The target is a 2Fe-2S ferredoxin-type domain-containing protein from candidate-phyla bacteria, possibly one domain of it: MSHVMFHYNGQKKVVEGKEGETLLNIAINNAIPMEHACGGNGFCTTCMCKVKNGMEHCSKRNDREENMGITKDPYRLGCQTRVNGTGDVVVEVTD

The starting design is a 75-residue minibinder: WSESEYRFSPREIRLLEELARRNPNRAFRDLVRAIKQGSAEAFERFLRKHPNVYSERSLRKELRNFKLILRELME

Here is the predicted structure of the unmutated complex.
Amino acid sequence: MSHVMFHYNGQKKVVEGKEGETLLNIAINNAIPMEHACGGNGFCTTCMCKVKNGMEHCSKRNDREENMGITKDPYRLGCQTRVNGTGDVVVEVTD
Amino acid sequence: WSESEYRFSPREIRLLEELARRNPNRAFRDLVRAIKQGSAEAFERFLRKHPNVYSERSLRKELRNFKLILRELME
Repeated sequence: MSHVMFHYNGQKKVVEGKEGETLLNIAINNAIPMEHACGGNGFCTTCMCKVKNGMEHCSKRNDREENMGITKDPYRLGCQTRVNGTGDVVVEVTD
Repeated sequence: WSESEYRFSPREIRLLEELARRNPNRAFRDLVRAIKQGSAEAFERFLRKHPNVYSERSLRKELRNFKLILRELME
């Protein structure tokens, strides 16, 4: 179990993230606005976010992220990034 | 639609075309085609073709995101 701090629209909110949950699903389940035009399938970038802290507590970057050009820290696709349950993560939702 | 939101350089378009070749998603490939056309009409036509994927708001976010991503790829 880990906690995720979301920064969005000048606000911040700390929520619980269950091991294996994507950042997108955690955001949706806690009413944190995160765009997901393709429905969370990794074929768009609207769920792109910055993992400002705790990248080591997230799943490894995958082929869908790389195929969309998202290859460098701190940028991840929120729908493709799962929390490992090994520690806390700080996420900035881009607008 | 402002020009800054929908104008991509030839280098940026070539990079987007490369990404589209690696991505099987039709909406993404159609988006790159609309970007190459570079007009408000092209984006309006794209939105009508893909009404269950993008709204105008989410499309604008996608374009901003690609400008950021392409800048990172160009270093």

The site consists mostly of target loops. At its centre are Cys44, Thr45 and Thr46, which offer backbone and hydroxyl groups for hydrogen bonding. Around them lie the hydrophobic Phe43, Met48, Met68, Ile70 and Tyr75, and the acidic Glu35 and Asp95.

The binder engages this surface mainly through helix 4. Its Glu62 and Asn65 hydrogen-bond to the central loop, Arg57 and Lys61 face the acidic residues, and Phe66, Leu68 and Ile69 supply nonpolar packing, joined by Leu19 of helix 1 and Phe28 of helix 2. All structures and binding effects described here are predicted by computation, and none has been measured. Each design is compared with the current lead, initially the starting sequence.

## Design 1: E62L/N65S

E62L/N65S ranks far worse. In the lead, both helix 4 residues hydrogen-bond to target Thr45, and Glu62 also bonds to the backbone of target Thr46. The variant cannot be placed reliably, but leucine has no polar side-chain group and serine has less reach than asparagine, so loss of this network is a likely cause.

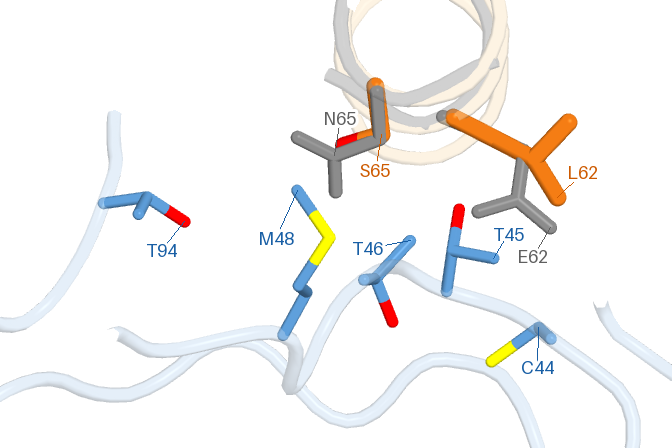
E62L/N65S beside target Cys44, Thr45, Thr46, Met48 and Thr94, with old side chains gray, new ones orange and target residues blue. Dashes in these pictures mark polar contacts in a single prediction; the text goes by what most predictions agree on, which may be fewer bonds.

## Design 2: N25S

N25S leaves the ranking about the same and is not kept. Serine in this binder loop rests against target Phe43 as asparagine did, which suggests that the contact does not need the amide. Binder Arg22 picks up a contact with target Asn67, to no evident benefit.

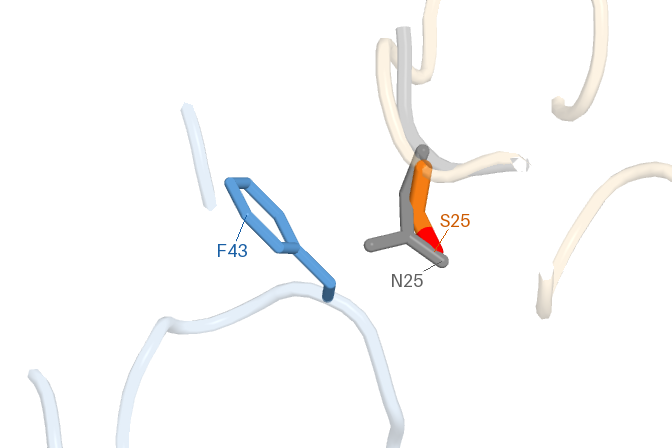
N25S next to target Phe43.

## Design 3: E62W/R64Q/L73V

The calculation disfavors E62W/R64Q/L73V. It yields no trustworthy pose, leaving only the old contacts as a guide. Binder Arg64 merely grazes target Asp95, as Leu73 does target Gly69 and Thr71. Suspicion therefore falls on position 62, where a bulky indole replaces a hydrogen-bonded carboxylate, although the substitutions are not separated.

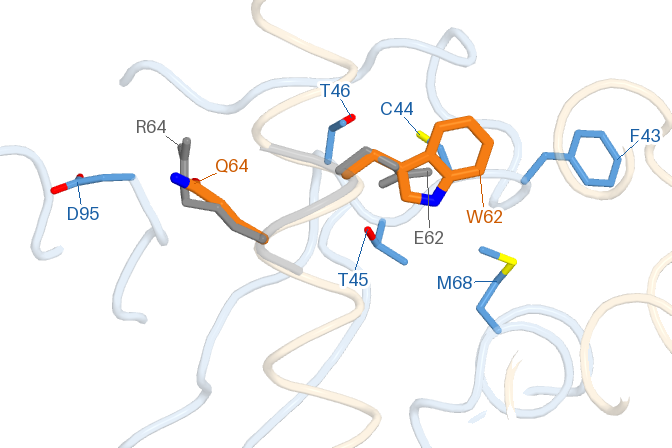
E62W/R64Q with target Phe43, Cys44, Thr45, Thr46, Met68 and Asp95.

## Design 4: L19I/L68I

With L19I/L68I the modelled interface improves greatly, and this becomes the current lead. Binder Ile19 keeps target Met68 but gives up Gly69, while binder Ile68 adds target Met48 to its contact with Tyr75. Elsewhere, binder Asn23 now packs against target Phe43 and bonds to its backbone, binder Phe28 reaches target Cys44, and binder Phe66 leaves target Met68. Moving the branch point while staying hydrophobic may seat the helices better, though neither substitution can be credited alone.

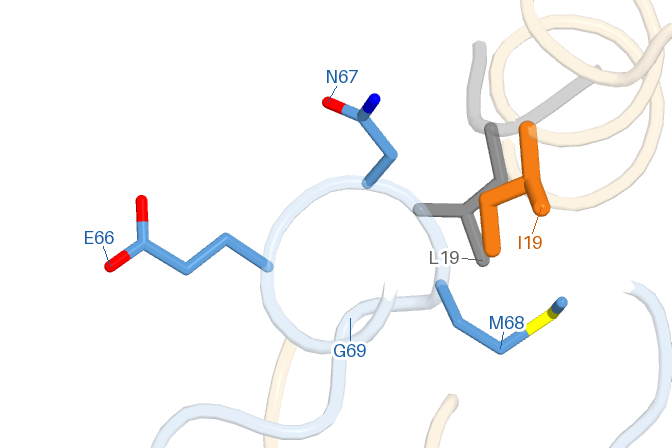
L19I near target Glu66, Asn67, Met68 and Gly69.

## Design 5: R22D/K61N/I69N

R22D/K61N/I69N is expected to hurt badly. Its placement on the target is uncertain. In the lead, binder Ile69 sits against target Thr45, Met48, Gly69 and Ile70, a largely nonpolar patch that probably suits an amide poorly. Asparagine at 61 may also be too short to reproduce the lysine's bond to the target Thr94 backbone. Binder Arg22 has only a glancing contact with target Asn67 to lose.

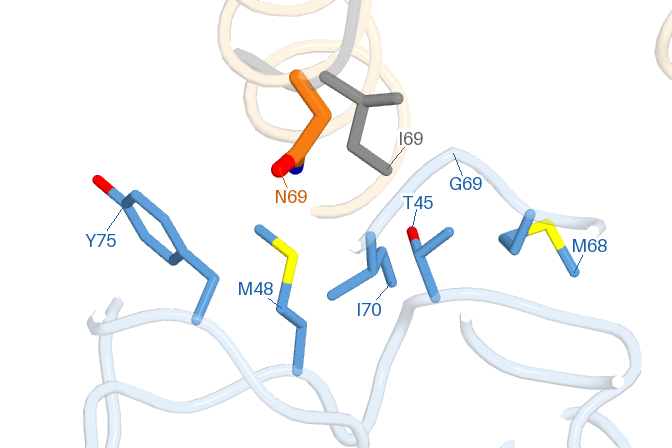
I69N laid onto the lead's pose, among target Thr45, Met48, Met68, Gly69, Ile70 and Tyr75.

## Design 6: K61V/F66N

The modelled interface deteriorates sharply with K61V/F66N. In the lead, Lys61 touches target Glu35, Thr46 and Thr94, and Phe66 lies against target Thr45; neither replacement holds a stable contact. The binder shifts, and its Asn23 and Pro24 come away from target Phe43. The changes on helix 4 thus seem to unsettle other parts of the interface too.

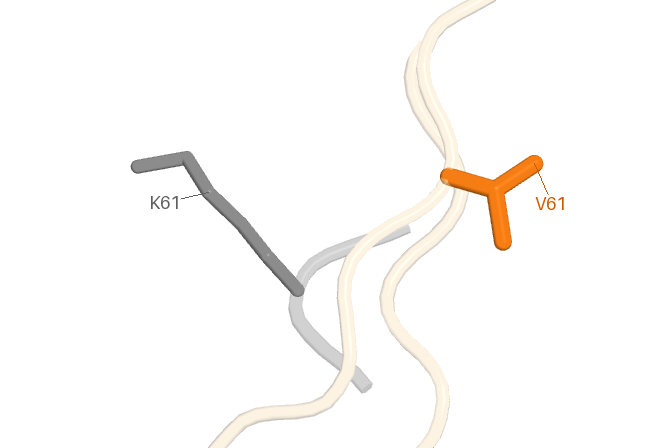
K61V with the old binder laid onto the new pose and no target residue close enough to draw.

## Design 7: V53M/E62D

V53M/E62D ranks worse. Met53, in a binder loop, adds target Cys38 to the valine's contact with Ala37. Asp62 still bonds to target Thr45 but loses the packing on Cys44 and the bond to the Thr46 backbone, and the binder's packing around target Phe43 thins. Since aspartate keeps the charge, the extra methylene of glutamate may be what lets it span this loop.

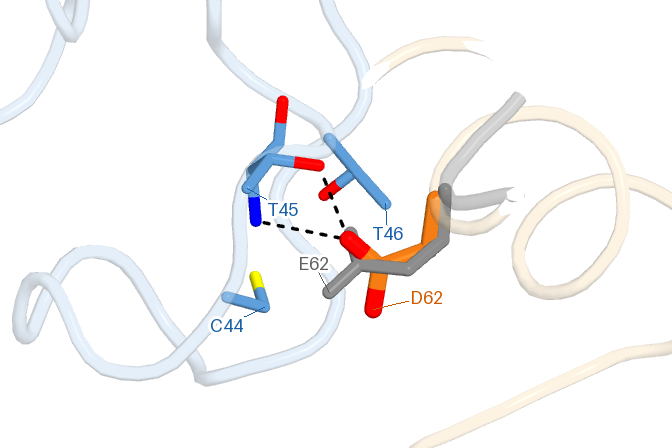
E62D against target Cys44, Thr45 and Thr46.

## Design 8: F66L

F66L makes no appreciable difference, and the lead stays. The phenyl ring packs against target Thr45, whereas the smaller leucine only brushes it. Binder Phe28 also loses target Cys44, and binder Lys61 and Glu62 give up interactions with target Thr46. Apparently neither the ring nor these particular contacts are essential.

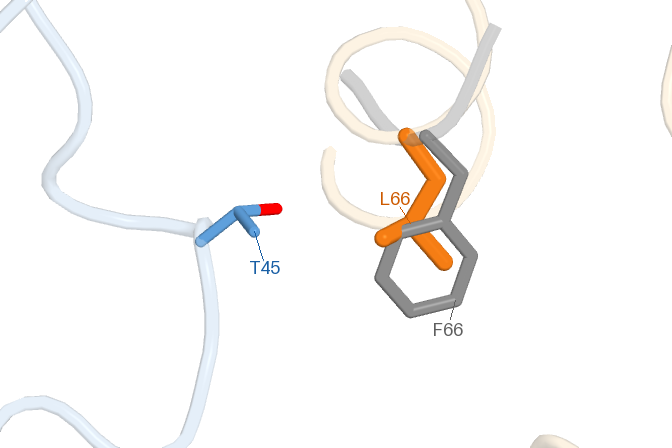
F66L beside target Thr45.

## Design 9: I19L/R26P/F66L

The modelled interaction gets weaker with I19L/R26P/F66L. Binder Leu19 still meets target Met68, and position 26 has no lasting contact before or after. The contacts lost match those of F66L alone, which is neutral, so they do not explain the drop. Isoleucine may fit better at 19, or proline may disturb helix 2.

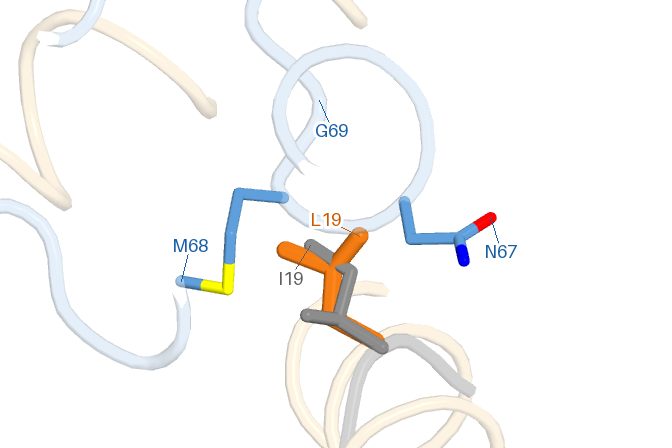
I19L with target Asn67, Met68 and Gly69.

## Design 10: P24F/R57H

P24F/R57H is disfavored by the calculation. Binder Pro24 rests on target Phe43, a contact that phenylalanine fails to keep despite its size. Binder Arg57, which in this lead forms a salt bridge with target Asp95, gives way to a histidine that packs against and hydrogen-bonds to target Glu35. The cost could come from the lost charge pair or from removing a proline that shapes the loop.

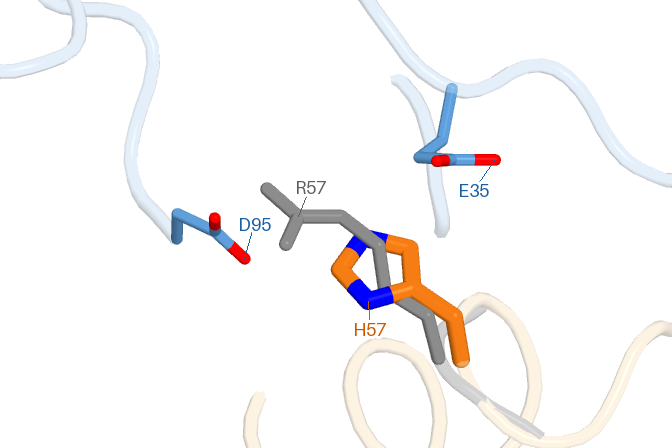
R57H with target Glu35 and Asp95.

## Design 11: N23I/V53L/R64K

N23I/V53L/R64K is expected to hurt. Binder Ile23 spreads over target Phe43, Asn67 and Met68 but lacks the asparagine's bond to the Phe43 backbone. Leu53 touches target Cys38 instead of Ala37, and Lys64 forms a salt bridge with target Asp95 where arginine bonded to its backbone. Binder Pro24 and Phe28 lose packing as well. The new contacts may simply not repay the loss of well-directed hydrogen bonds.

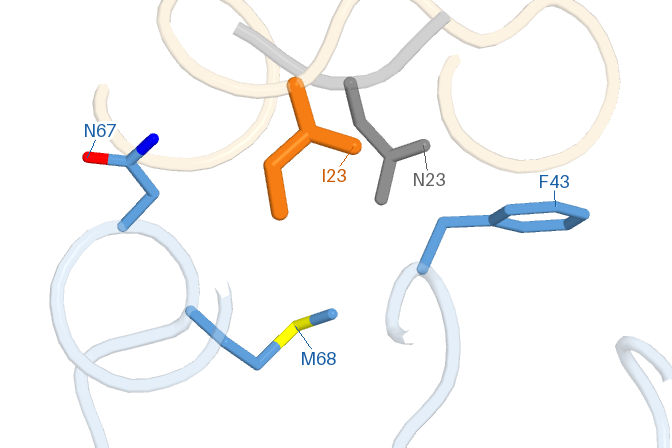
N23I among target Phe43, Asn67 and Met68.

## Design 12: N23M/K61H

N23M/K61H ranks far below the lead. Binder Met23 touches target Phe43 and Met68 without the backbone hydrogen bond, and His61 keeps target Glu35 but no longer reaches Thr46 or Thr94. Bonds from binder Arg64 to target Asp95 and from binder Asn65 to target Thr45 also drop out. Both substitutions remove a partner for the target backbone, which plausibly accounts for the large penalty.

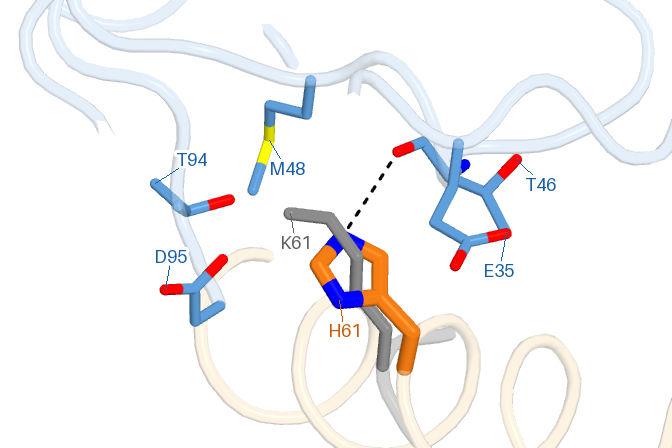
K61H with target Glu35, Thr46, Met48, Thr94 and Asp95.

## Design 13: E3P/N25M/I69V

The calculation is indifferent to E3P/N25M/I69V, which is not carried forward. Binder position 3 stays out of contact, and Met25 reaches target Cys38 as well as Phe43. Val69 loses target Thr45 but retains Met48, Gly69 and Ile70, so a smaller branched hydrophobe seems adequate for that patch.

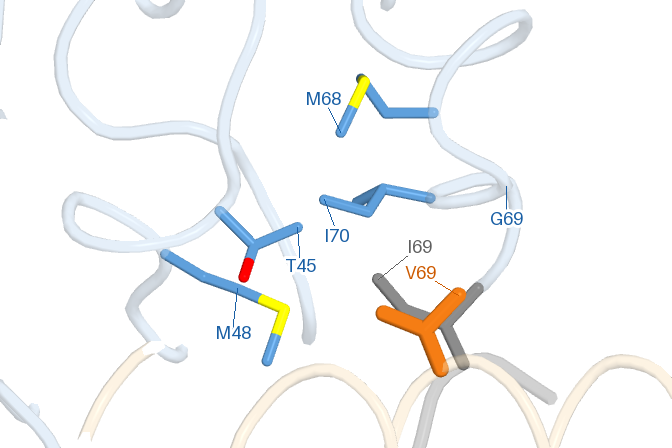
I69V facing target Thr45, Met48, Met68, Gly69 and Ile70.

## Design 14: E62H/N65L

With E62H/N65L the modelled interaction gets much weaker. Binder His62 still bonds to target Thr45 but loses Thr46, while Leu65 keeps the packing on target Thr45 and Met48 without the asparagine's hydrogen bonds. Binder Asn23 and Pro24 also release target Phe43. Gains elsewhere, including a salt bridge from binder Lys61 to target Glu35, do not compensate. As in design 1, the central loop appears to need closely matched polar partners.

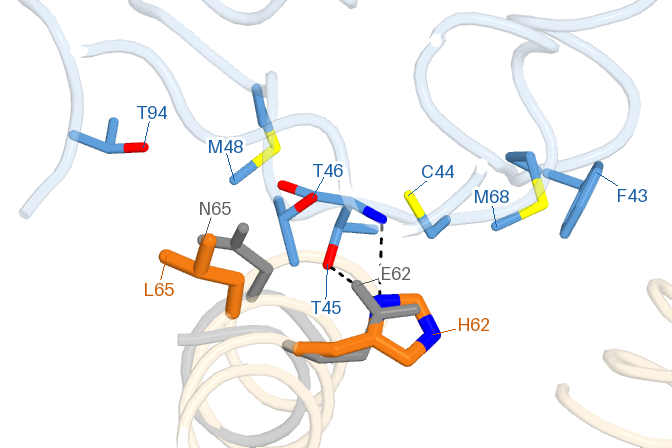
E62H/N65L around target Phe43, Cys44, Thr45, Thr46 and Met48.

## Design 15: E75Q

E75Q ranks better and becomes the current lead. The binder's last residue makes no persistent target contact in either form, so the contacts offer no explanation. Removing a negative charge might suit a site with acidic groups, but that is conjecture.

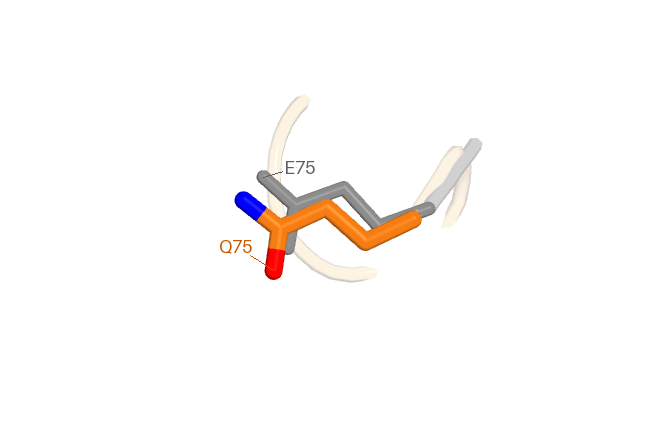
E75Q, with no target residue near enough to be shown.

## Design 16: F43M/I69V

The calculation favors F43M/I69V, and both substitutions pass into the lead. The binder's own Phe43, in helix 3, has no steady hold on the target, and neither does its replacement. Val69 again keeps target Met48, Gly69 and Ile70 while losing Thr45, and binder Lys61 and Asn65 shed some interactions, so the contacts do not account for the gain. I69V is also part of the neutral design 13, which hints at an effect of Met43 within the binder without isolating it.

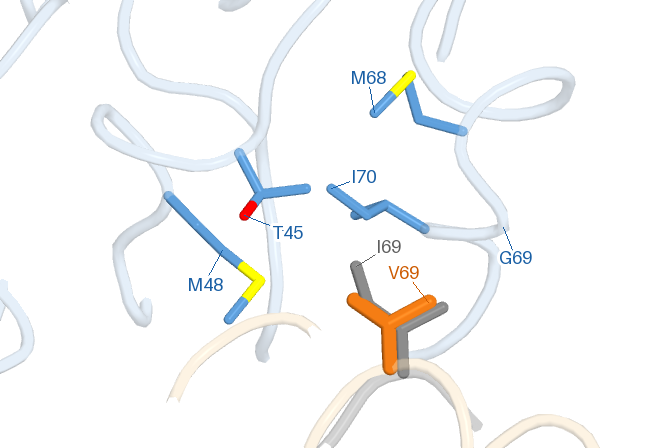
I69V alongside target Thr45, Met48, Met68, Gly69 and Ile70.

## Design 17: E5D/R57F/F66L

The modelled interaction gets stronger with E5D/R57F/F66L, making it the current lead. Binder Phe57 packs against target Glu35 in place of the arginine's salt bridge, and binder Asn65 gains a hydrogen bond to target Thr94. Asp5 is out of contact, and Leu66, neutral by itself earlier, only skims target Thr45. Position 57 is a plausible but unproven source of the gain, since an exposed salt bridge competes with water and can be worth less than a well-packed ring.

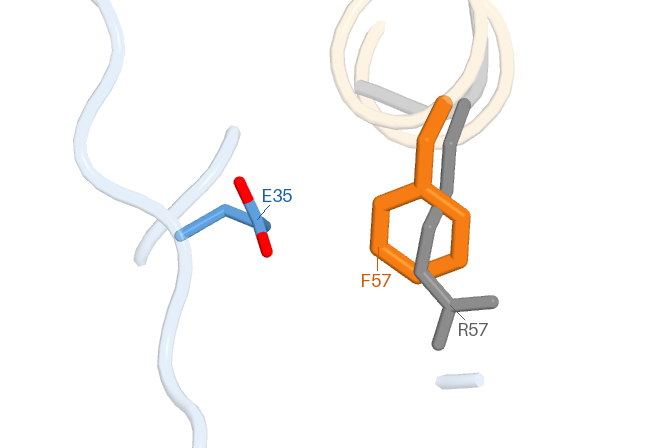
R57F beside target Glu35.

## Design 18: N25M

N25M ranks about level with the lead and is not adopted. As in design 13, the methionine adds target Cys38 to the existing contact with Phe43. With serine also neutral, this binder loop position seems tolerant of both size and polarity.

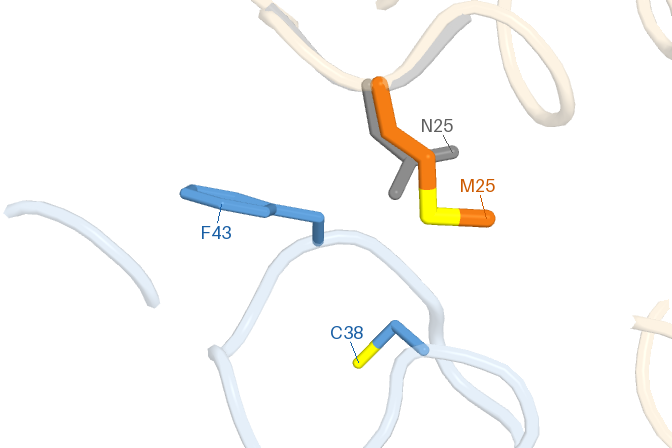
N25M with target Cys38 and Phe43.

## Design 19: F57L/R64P

F57L/R64P makes the modelled interface deteriorate severely. Binder Leu57 loses the ring's contact with target Glu35, and Pro64 loses the arginine's bond to the target Asp95 backbone. Proline also lacks the amide hydrogen that a helix needs, so it may distort helix 4 between binder Glu62 and Asn65. A regained bond from Glu62 to the target Thr46 backbone does not rescue the design.

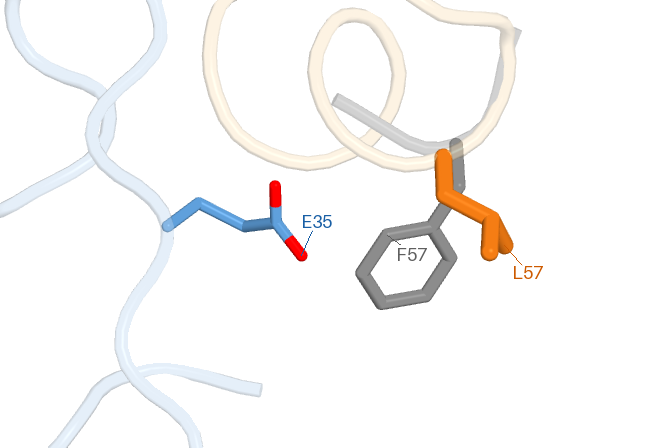
F57L near target Glu35.

## The final design

The best overall is design 17, which carries E5D/L19I/F43M/R57F/F66L/L68I/I69V/E75Q. It ranks far better than the start, and its interface is predicted with confidence.

Its sequence is: WSESDYRFSPREIRLLEEIARRNPNRAFRDLVRAIKQGSAEAMERFLRKHPNVYSEFSLRKELRNLKIVLRELMQ

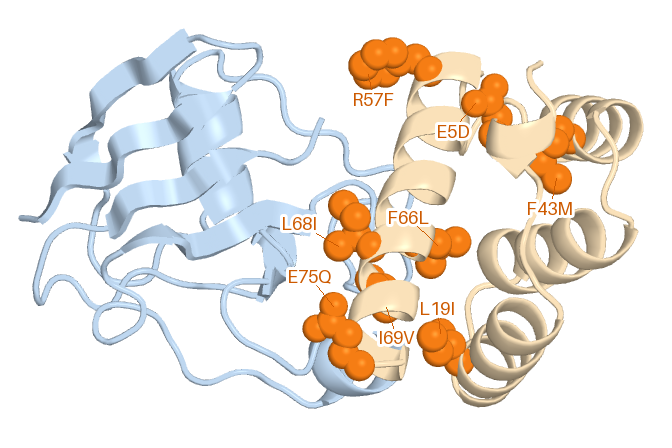
The final complex, with the target pale blue, the binder pale orange and side chains that differ from the start as orange spheres.

## What this target wants

The predictions favor a helix that presents polar side chains to the target's loop backbone. Binder Glu62 and Asn65 engage target Thr45, Lys61 reaches target Thr94, and Arg64 reaches target Asp95, while Asn23 does the same job from a loop at target Phe43. Every design that replaces one of these ranks worse, though always with other substitutions alongside.

Around that polar core, the calculation prefers compact, branched hydrophobes: binder Ile19 on target Met68, Ile68 on target Met48 and Tyr75, and valine or isoleucine at 69 against target Met48, Gly69 and Ile70. The best design also keeps Pro24 on target Phe43 and Phe28 on target Met68, and lays Phe57 against target Glu35. Binder position 25 is permissive, and 66 accepts leucine or phenylalanine.

The disfavored designs argue against shortening Lys61 or Glu62, exchanging the hydrogen-bonding residues for hydrophobic or aromatic ones, putting asparagine at 66 or 69, and introducing proline into a helix. Extra contacts alone are not expected to strengthen binding, least of all when they displace hydrogen bonds to the target backbone.